# Substitutions in a minibinder against a Catellatospora PIN domain-containing protein

The target was a PIN domain-containing protein from Catellatospora, possibly a single domain of a larger chain. Its binding site was a mostly helical surface with hydrophobic side chains among charged ones. The binder was a helical miniprotein of 83 residues.

Target sequence: MNIHVVLDSSALAAYARLDSLAVGELITVVAENGGTVGVPAPVFADTYRVVDGDERKRLTRLLTDDLYTLILPMLADDLLDVAELSLRLPLPLAHAVTQTRRHGASLATFEPGTVRADLDDYDVLSLN

Starting binder sequence: MSEKEEFEELFREIIEKIKEGIKSGTKEIKEKLLKFLKEHPEEYEKVWNELLELAKERETPAQDALVQALMVVVEEVKEEEEQ

Modelled complex:
Amino acid sequence: MNIHVVLDSSALAAYARLDSLAVGELITVVAENGGTVGVPAPVFADTYRVVDGDERKRLTRLLTDDLYTLILPMLADDLLDVAELSLRLPLPLAHAVTQTRRHGASLATFEPGTVRADLDDYDVLSLN
Amino acid sequence: MSEKEEFEELFREIIEKIKEGIKSGTKEIKEKLLKFLKEHPEEYEKVWNELLELAKERETPAQDALVQALMVVVEEVKEEEEQ
């Protein structure tokens, strides 16, 4: 499983709401390059709370068995890294940053400034 | 082939590609969509609205993503025509 890109809450919300087509396009590009887009489980839960019923249907489809997207679990192996980051970052973003690092991926976000202290510019894909 | 027949054939192929998924790539269907839009620029809104309807009732993330990628093609054509 090759995770090329990890989504934060800003990216996932835009995908669910169709506020931007960039994430849908990104999923196809990553798939064509043989990779997978990772959706951190806390990011999924965070986004589900703030979108409406039709948008939730699009999120729920992410739970299907699909080769192109993968829900990334929070595991015991992640806990210390996530906990340390969560002292400064919202928990969903702390997990997304941890997953980005562990997979050697890029974090796709509409809010690149929020992770400037925690990821090198090379590891941040600004969707703006 | 009439414009209406070309539109219907294009969307039949788009729907078949959506069912097939991203596995075989998206280049050919994107090129067909682009060609149709360049030959029938007056159909931009009709194509956009049909893709938006397809975006509502998908079964998998790959299907959702493919529809969104096709909508990007439509946006790019519109931006080129406005310049």
């Amino acid at each position: 499983m090759n995770i090329h890109v990890v989504l934060d809450s800003s990216a996932l919300a835009a995908y669910a709401r169709l506020d931007s087509l960039a994430v849908g396009e990104l999923i196809t590009v990553v798939a064509e390059n043989g990779g997978t887009v990772g959706v951190p489980a806390p990011v999924f839960a965070d986004t589900y709370r703030v979108v409406d019923g039709d948008e939730r249907k699009r999120l729920t489809r992410l739970l299907t068995d699909d080769l192109y997207t993968l829900i990334l679990p929070m595991l015991a192996d992640d806990l210390l890294d996530v906990a340390e980051l969560s002292l400064r970052l919202p928990l969903p973003l702390a997990h997304a940053v941890t997953q980005t690092r562990r997979h050697g991926a890029s974090l796709a976000t509409f809010e690149p400034g929020t992770v400037r202290a925690d990821l090198d510019d090379y590891d941040v894909l600004s969707l703006n | 082939m009439s414009e209406k027949e070309e539109f219907e054939e294009l969307f039949r192929e788009i729907i078949e590609k959506i069912k097939e998924g991203i596995k075989s790539g998206t280049k050919e269907i994107k090129e067909k969509l682009l060609k149709f839009l360049k030959e029938h620029p007056e159909e931009y809104e009709k194509v956009w609205n049909e893709l938006l309807e397809l975006a509502k009732e998908r079964e998998t993330p790959a299907q959702d993503a493919l529809v969104q990628a096709l909508m990007v093609v439509v946006e790019e054509v519109k931006e080129e025509e406005e310049q």

In the starting complex, binder helix 4 lay across target L21, G24, E25, I27 and T28, also reaching Y15 and L18. The preceding binder loop met target R61 and L62, while the region around the start of binder helix 2 met target A31, E32 and Y68.

All structures and the effects of all sequence changes were computational predictions, not measurements. Each design was compared with the parent sequence, meaning the best design at that point.

## A65T/L66M

A65T/L66M, in binder helix 4, was predicted to be deleterious and was discarded. Binder A65 had fitted against target G24 and I27, whereas binder L66 only grazed target T28. The variant could not be placed reliably. A branched threonine may have crowded the close approach of the helices, although the substitutions were not separated.

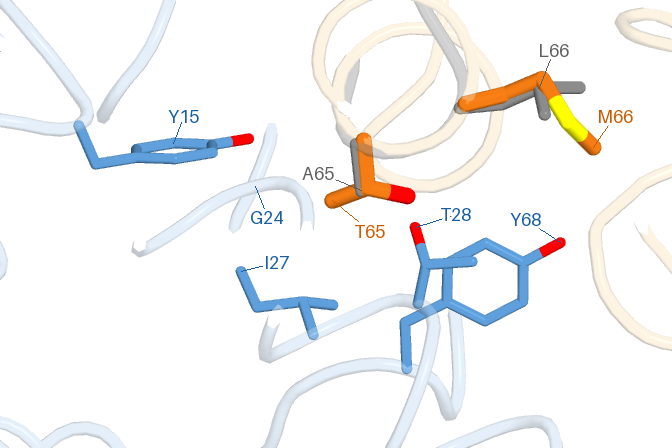
A65T/L66M near target Y15, G24, I27, T28 and Y68, with old side chains in gray, new ones in orange and target residues in blue. In every panel, a dashed line is a polar contact in that particular model; only those that persist from model to model count as bonds in the text.

## A65G

A65G gave a predicted loss of affinity and was not kept. No dependable complex emerged. Glycine removes the methyl group that rested on target G24 and I27 and also favors helices less than alanine does, so either effect could have been responsible.

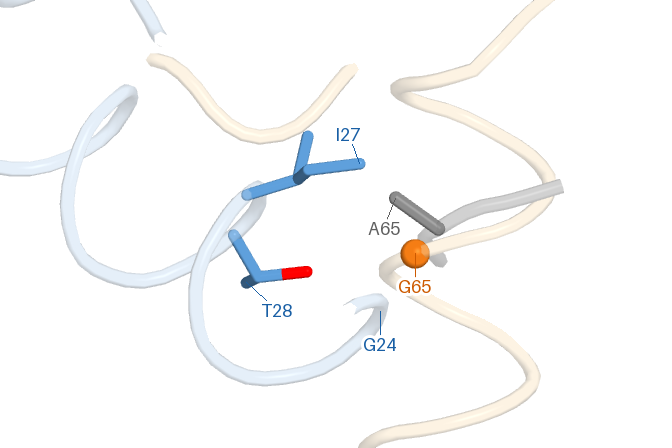
A65G beside target G24, I27 and T28.

## R58E

R58E, in the binder loop before helix 4, was expected to reduce affinity and was dropped. The arginine had lain against target R61 and hydrogen-bonded to it through the binder backbone. Glutamate might seem a natural partner for that positive residue, but the variant's placement was too uncertain to explain the result.

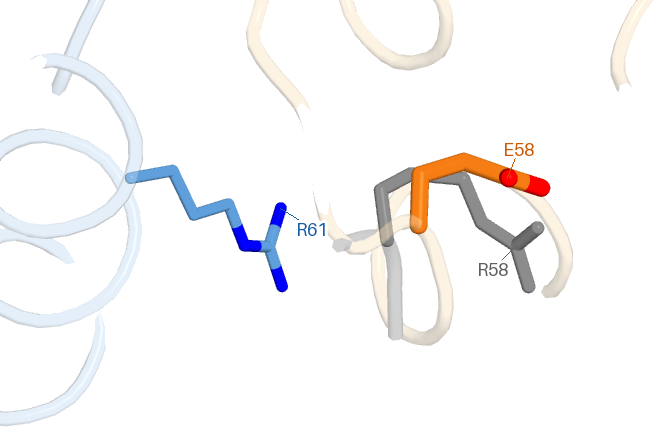
Binder R58E next to target R61.

## Q68I

Q68I, in binder helix 4, was predicted to be strongly deleterious and was rejected. The glutamine had contacted target Y15, L18, L21 and G24 and formed a hydrogen bond to the G24 backbone. The variant lacked a trustworthy binding geometry. Isoleucine cannot make that bond and branches close to the main chain, so both polarity and shape may have mattered.

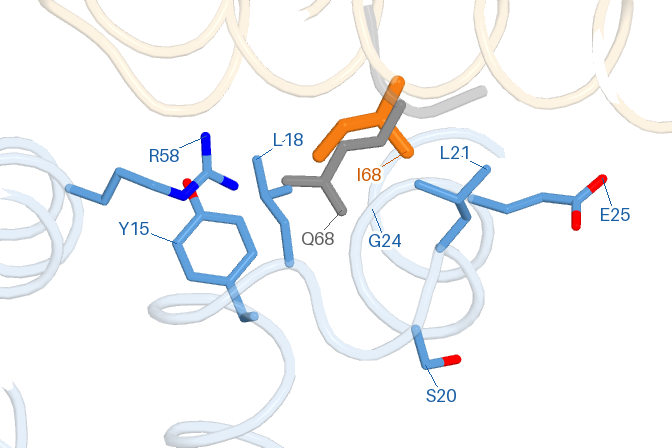
Q68I among target Y15, L18, S20, L21 and G24.

## T60D

A predicted loss followed T60D, in the binder loop before helix 4, and the parent sequence stayed unchanged. The threonine had made only marginal contact with target R61, T64 and D66. Repulsion from target D66 or an altered loop shape was plausible, but there was no reliable model in which to check either.

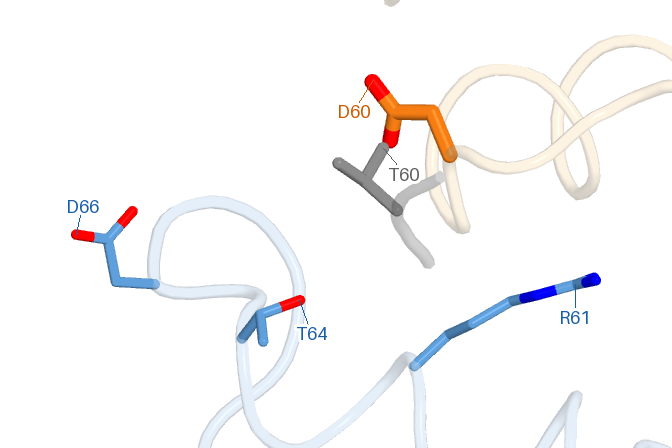
T60D near target R61, T64 and D66.

## D64L

D64L, in binder helix 4, was expected to enhance affinity and was carried forward. The aspartate had formed salt bridges with target R58 and R61. Leucine gave these up, stayed against target R58 and reached target Y15 and L18, suggesting that covering this hydrophobic patch was worth more than pairing the charges.

Nearby, the backbone of binder A65 gained a hydrogen bond to target T28. Binder P61 and A62 lost their contacts with target D66, and binder Q68 no longer rested on target Y15.

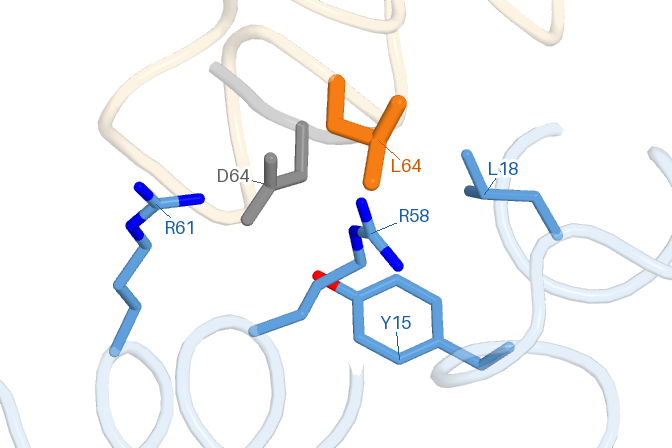
D64L with target Y15, L18, R58 and R61.

## R58A/A62S

R58A/A62S was predicted to be beneficial and became the parent sequence. In the binder loop, A58 kept the backbone hydrogen bond to target R61, which therefore did not require an arginine side chain. Early in helix 4, binder S62 lay against target Y68 as alanine had. Removing a positive charge near target R61 may have helped, but the contacts were essentially unchanged and singled out neither substitution.

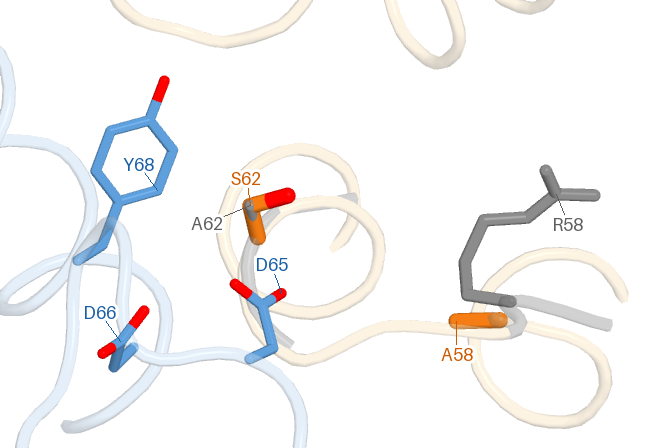
R58A/A62S, shown with target D65, D66 and Y68.

## I22K

I22K, in the loop after binder helix 1, was predicted to be harmful and was not retained. Isoleucine had covered target T28, A31 and Y68, whereas lysine kept only the backbone hydrogen bond to Y68. Neighboring contacts shifted, with binder K30 gaining a salt bridge to target E32 and binder T26 losing its backbone bond to it. The new contacts apparently did not compensate for the lost hydrophobic packing.

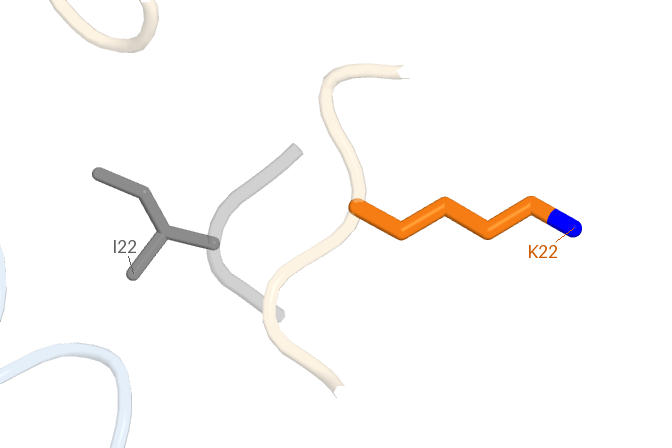
I22K with the old binder superimposed on the new pose and no target residue close enough to be drawn.

## E59K/Q68R

E59K/Q68R produced a large predicted loss and was discarded. Binder E59, in the loop, had only brushed target R61. Binder Q68 had been more closely engaged, touching target L21 and G24 and hydrogen-bonding to the backbones of S20 and G24. The variant could not be positioned with confidence. A poor fit for the longer, charged arginine would agree with the sensitivity seen for Q68I, although E59K may have contributed.

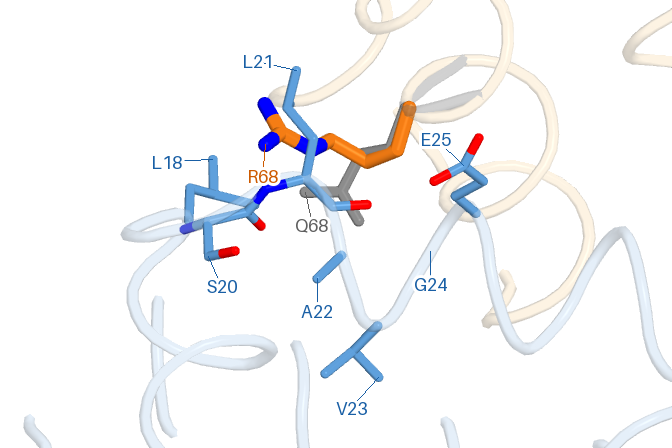
Q68R, with the variant superimposed on the earlier design's pose, near target L18, S20, L21, G24 and E25.

## I18L/E76K

I18L/E76K gave a predicted gain, and both substitutions were kept. Binder position 18, in helix 1, made no persistent target contact with either side chain. In helix 4, binder E76 had sat close to the similarly charged target E25, which the new lysine touched only lightly. Relief of repulsion was thus a plausible explanation, though an effect of I18L within the binder could not be excluded.

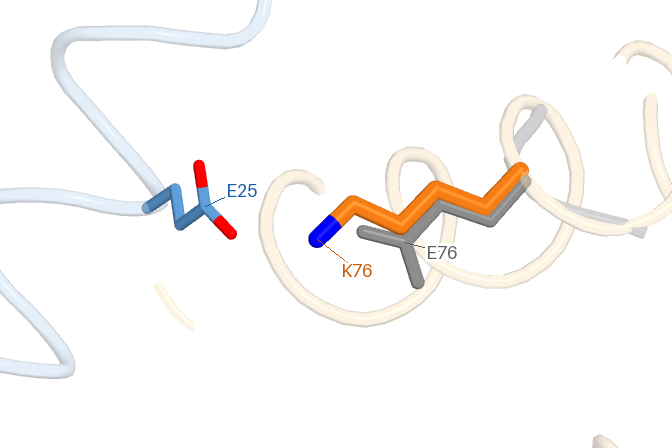
E76K opposite target E25.

## P61I/L64M

P61I/L64M was expected to reduce affinity sharply and was rejected. In the binder loop, isoleucine retained proline's contacts with target R61, L62 and D65 and added target I27. Binder M64 covered target Y15 and L18 as leucine had, and further contacts appeared elsewhere. The contacts therefore did not explain the loss. Both replacements are more flexible than the originals, which may have left the entry to helix 4 less well organized.

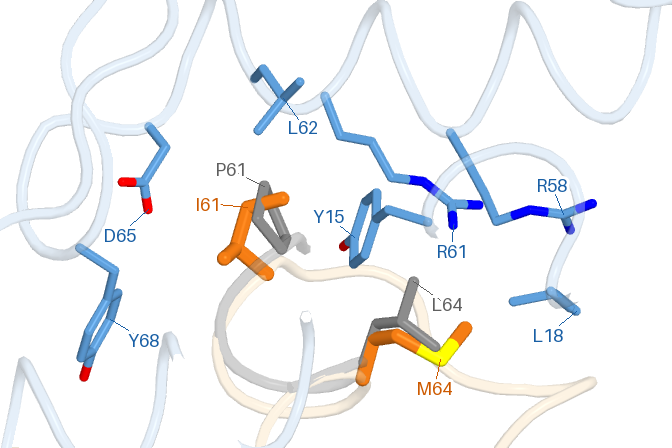
P61I/L64M with target Y15, L18, R58, R61, L62 and D65.

## N49D

N49D, in binder helix 3, was predicted to be neutral and was not adopted. Neither asparagine nor aspartate made lasting contact with the target, consistent with a position outside the interface that tolerated the added charge.

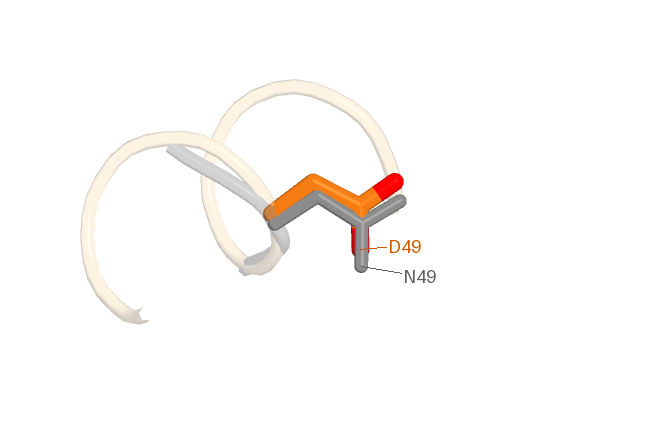
N49D, with no target residue near enough to be shown.

## K23L/A55V/S62Q

K23L/A55V/S62Q was predicted to be helpful and became the parent sequence. Binder L23 kept lysine's backbone hydrogen bond to target Y68 and also settled against target T28, A31 and Y68, taking over that patch from binder I22. In helix 3, binder V55 reached target L18, where alanine had merely skimmed target R58. Binder Q62 remained against target Y68 and added a hydrogen bond to target D65.

In helix 2, binder T26 gained contact with target T28, and the backbone of binder K27 bonded to target E32. Each new side chain offered chemistry suited to its surroundings, but the individual contributions were unresolved.

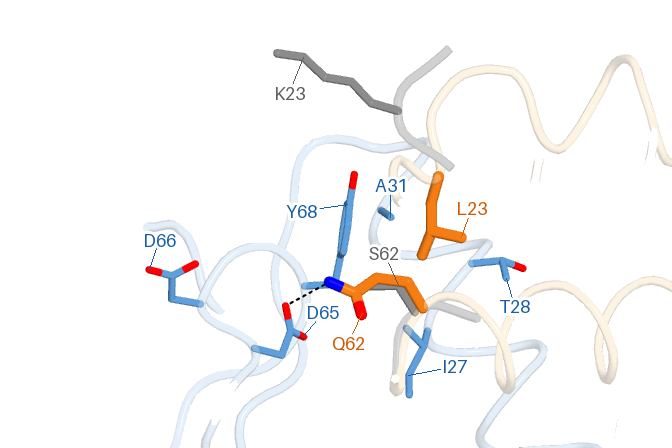
K23L and S62Q with target T28, A31, D65 and Y68.

## L64M

On its own, L64M gave a predicted loss, so leucine was retained. Methionine still covered target Y15 and L18 and also reached target R58. Elsewhere, binder W48 gained contact with target L21, while binder T26 lost its packing against target E32. The compact, branched leucine may have fitted the patch better. The larger loss for P61I/L64M suggested an additional cost of replacing proline, although the parent sequences differed.

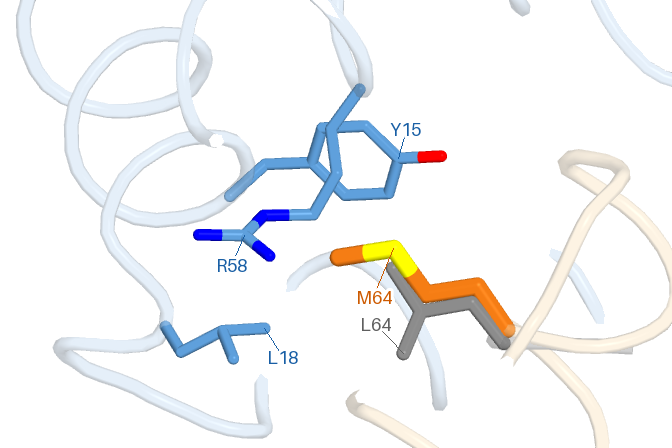
L64M beside target Y15, L18 and R58.

## I22H/L64R

I22H/L64R was predicted to be highly deleterious and was dropped. Binder position 22 only grazed target Y68 before and after. Binder R64 stayed against target Y15 and hydrogen-bonded to its backbone, but left target L18 and brought a positive charge close to target R58. Binder T26 also lost its packing against target T28 and E32. Repulsion and reduced hydrophobic coverage were likely contributors, though the histidine's role was not isolated.

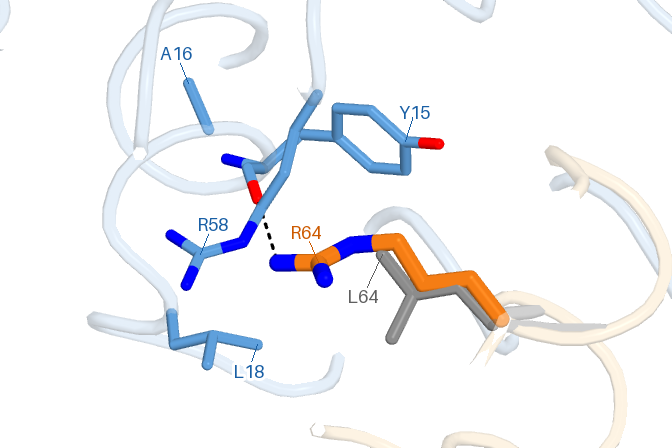
L64R with target Y15, A16, L18 and R58.

## I22V/Q68L/E75R

I22V/Q68L/E75R was expected to reduce affinity and was not kept. Binder V22 remained peripheral. Binder L68 contacted target L18, L21 and G24 but lacked glutamine's hydrogen bond to the G24 backbone, and binder R75 made less contact with target L21 than glutamate had. Binder V55 left target L18, while binder K76 gained a salt bridge to target E25. The result fitted a preference for glutamine at binder position 68 without separating it from the other changes.

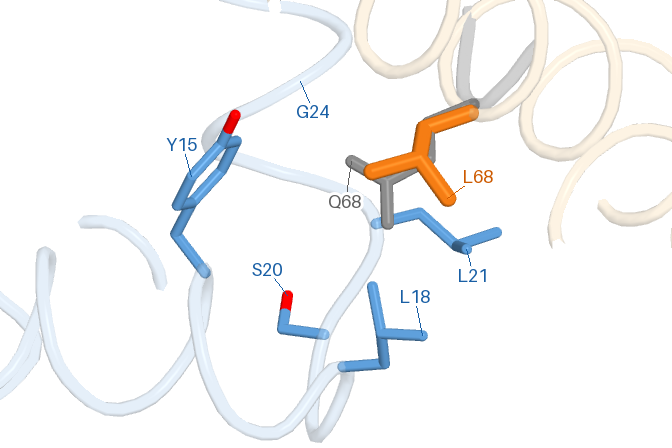
Q68L among target Y15, L18, S20, L21 and G24.

## L23K/K27E

A predicted loss accompanied L23K/K27E, and the parent sequence was retained. Binder K23 lay against target L67 and Y68, giving up leucine's contacts with target T28 and A31 and the backbone bond to Y68. Binder I22 returned to the vacated patch. In helix 2, binder E27 lost the backbone hydrogen bond to target E32 and placed an acidic group in its vicinity. Either change could have accounted for the outcome.

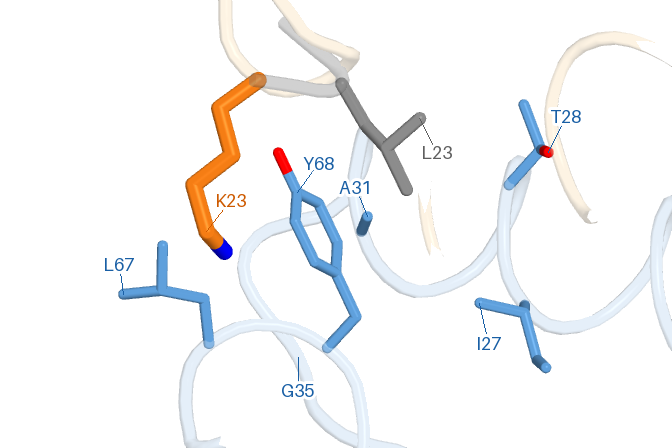
L23K near target T28, A31, L67 and Y68.

## T26N/A69N

T26N/A69N was predicted to be very harmful and was discarded. Binder T26 had rested on target T28 and E32, whereas asparagine there made no consistent contact. In helix 4, binder N69 kept alanine's contact with target T28 but lost target E25. The backbone bond from binder K27 to target E32 also disappeared, although polar contacts formed elsewhere. A larger polar residue at binder position 69 may have disturbed close helix packing, but both sites had changed.

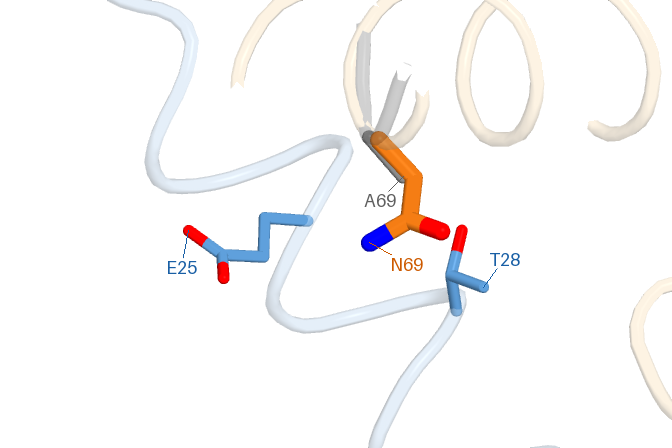
A69N facing target E25 and T28.

## T26S

T26S was predicted to be harmless but offered no clear gain, so threonine was kept. Serine left target T28, stayed against target E32 and hydrogen-bonded to it. Among the surrounding shifts, binder K27 exchanged its backbone bond to E32 for packing, and binder K30 formed a salt bridge with it. This edge of the interface appeared to allow different arrangements of similar value.

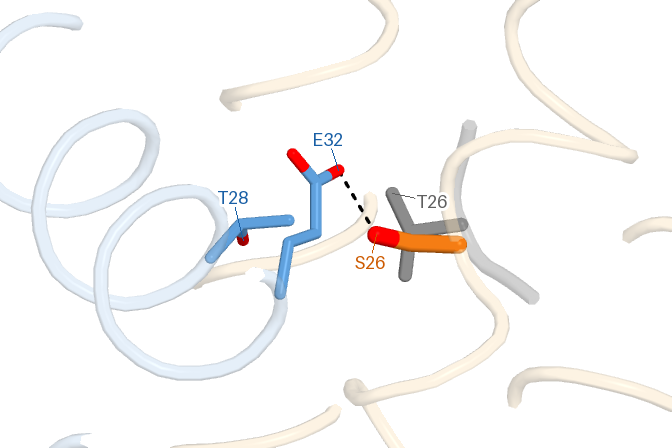
T26S beside target T28 and E32.

## The best design

The best design was the one produced by K23L/A55V/S62Q. Relative to the starting binder it carried I18L/K23L/A55V/R58A/A62Q/D64L/E76K, with a large predicted gain in affinity and a confidently modelled interface.

Final binder sequence: MSEKEEFEELFREIIEKLKEGILSGTKEIKEKLLKFLKEHPEEYEKVWNELLELVKEAETPQQLALVQALMVVVEKVKEEEEQ

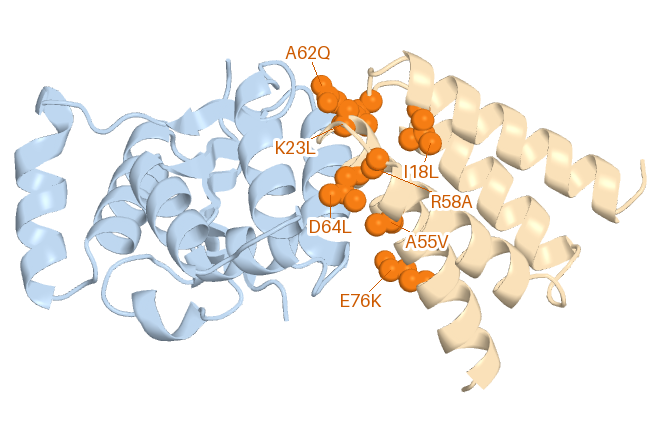
The whole final complex, with the target in pale blue, the binder in pale orange and side chains that differ from the start as orange spheres.

## What the predictions favored

Binder helix 4 carried the center of the interface. The predictions favored leucine at position 64 over target Y15 and L18, alanine at 65 against target G24 and I27, and glutamine at 68 to combine packing with a hydrogen bond to the target G24 backbone. Alanine at 69 also appeared suitable, on the evidence of a paired substitution. Binder M71, V72 and E75 covered target L21 but were not tested individually.

Support for the flanking positions came mostly from combined substitutions. Favored designs had a hydrophobic side chain at binder position 22 or 23 over target T28, A31 and Y68. The best also had valine at 55 against target L18, alanine at 58 and proline at 61 in the loop, glutamine at 62 reaching target D65, and lysine at 76 near target E25. Either threonine or serine served at binder position 26.

The predictions argued against glycine at binder position 65, replacement of binder Q68, a charged residue at 64, loss of hydrophobic cover around target A31 and, more tentatively, acidic side chains facing target E25 or E32. Added contacts alone were a poor guide, since several designs gained salt bridges or packing while losing predicted affinity.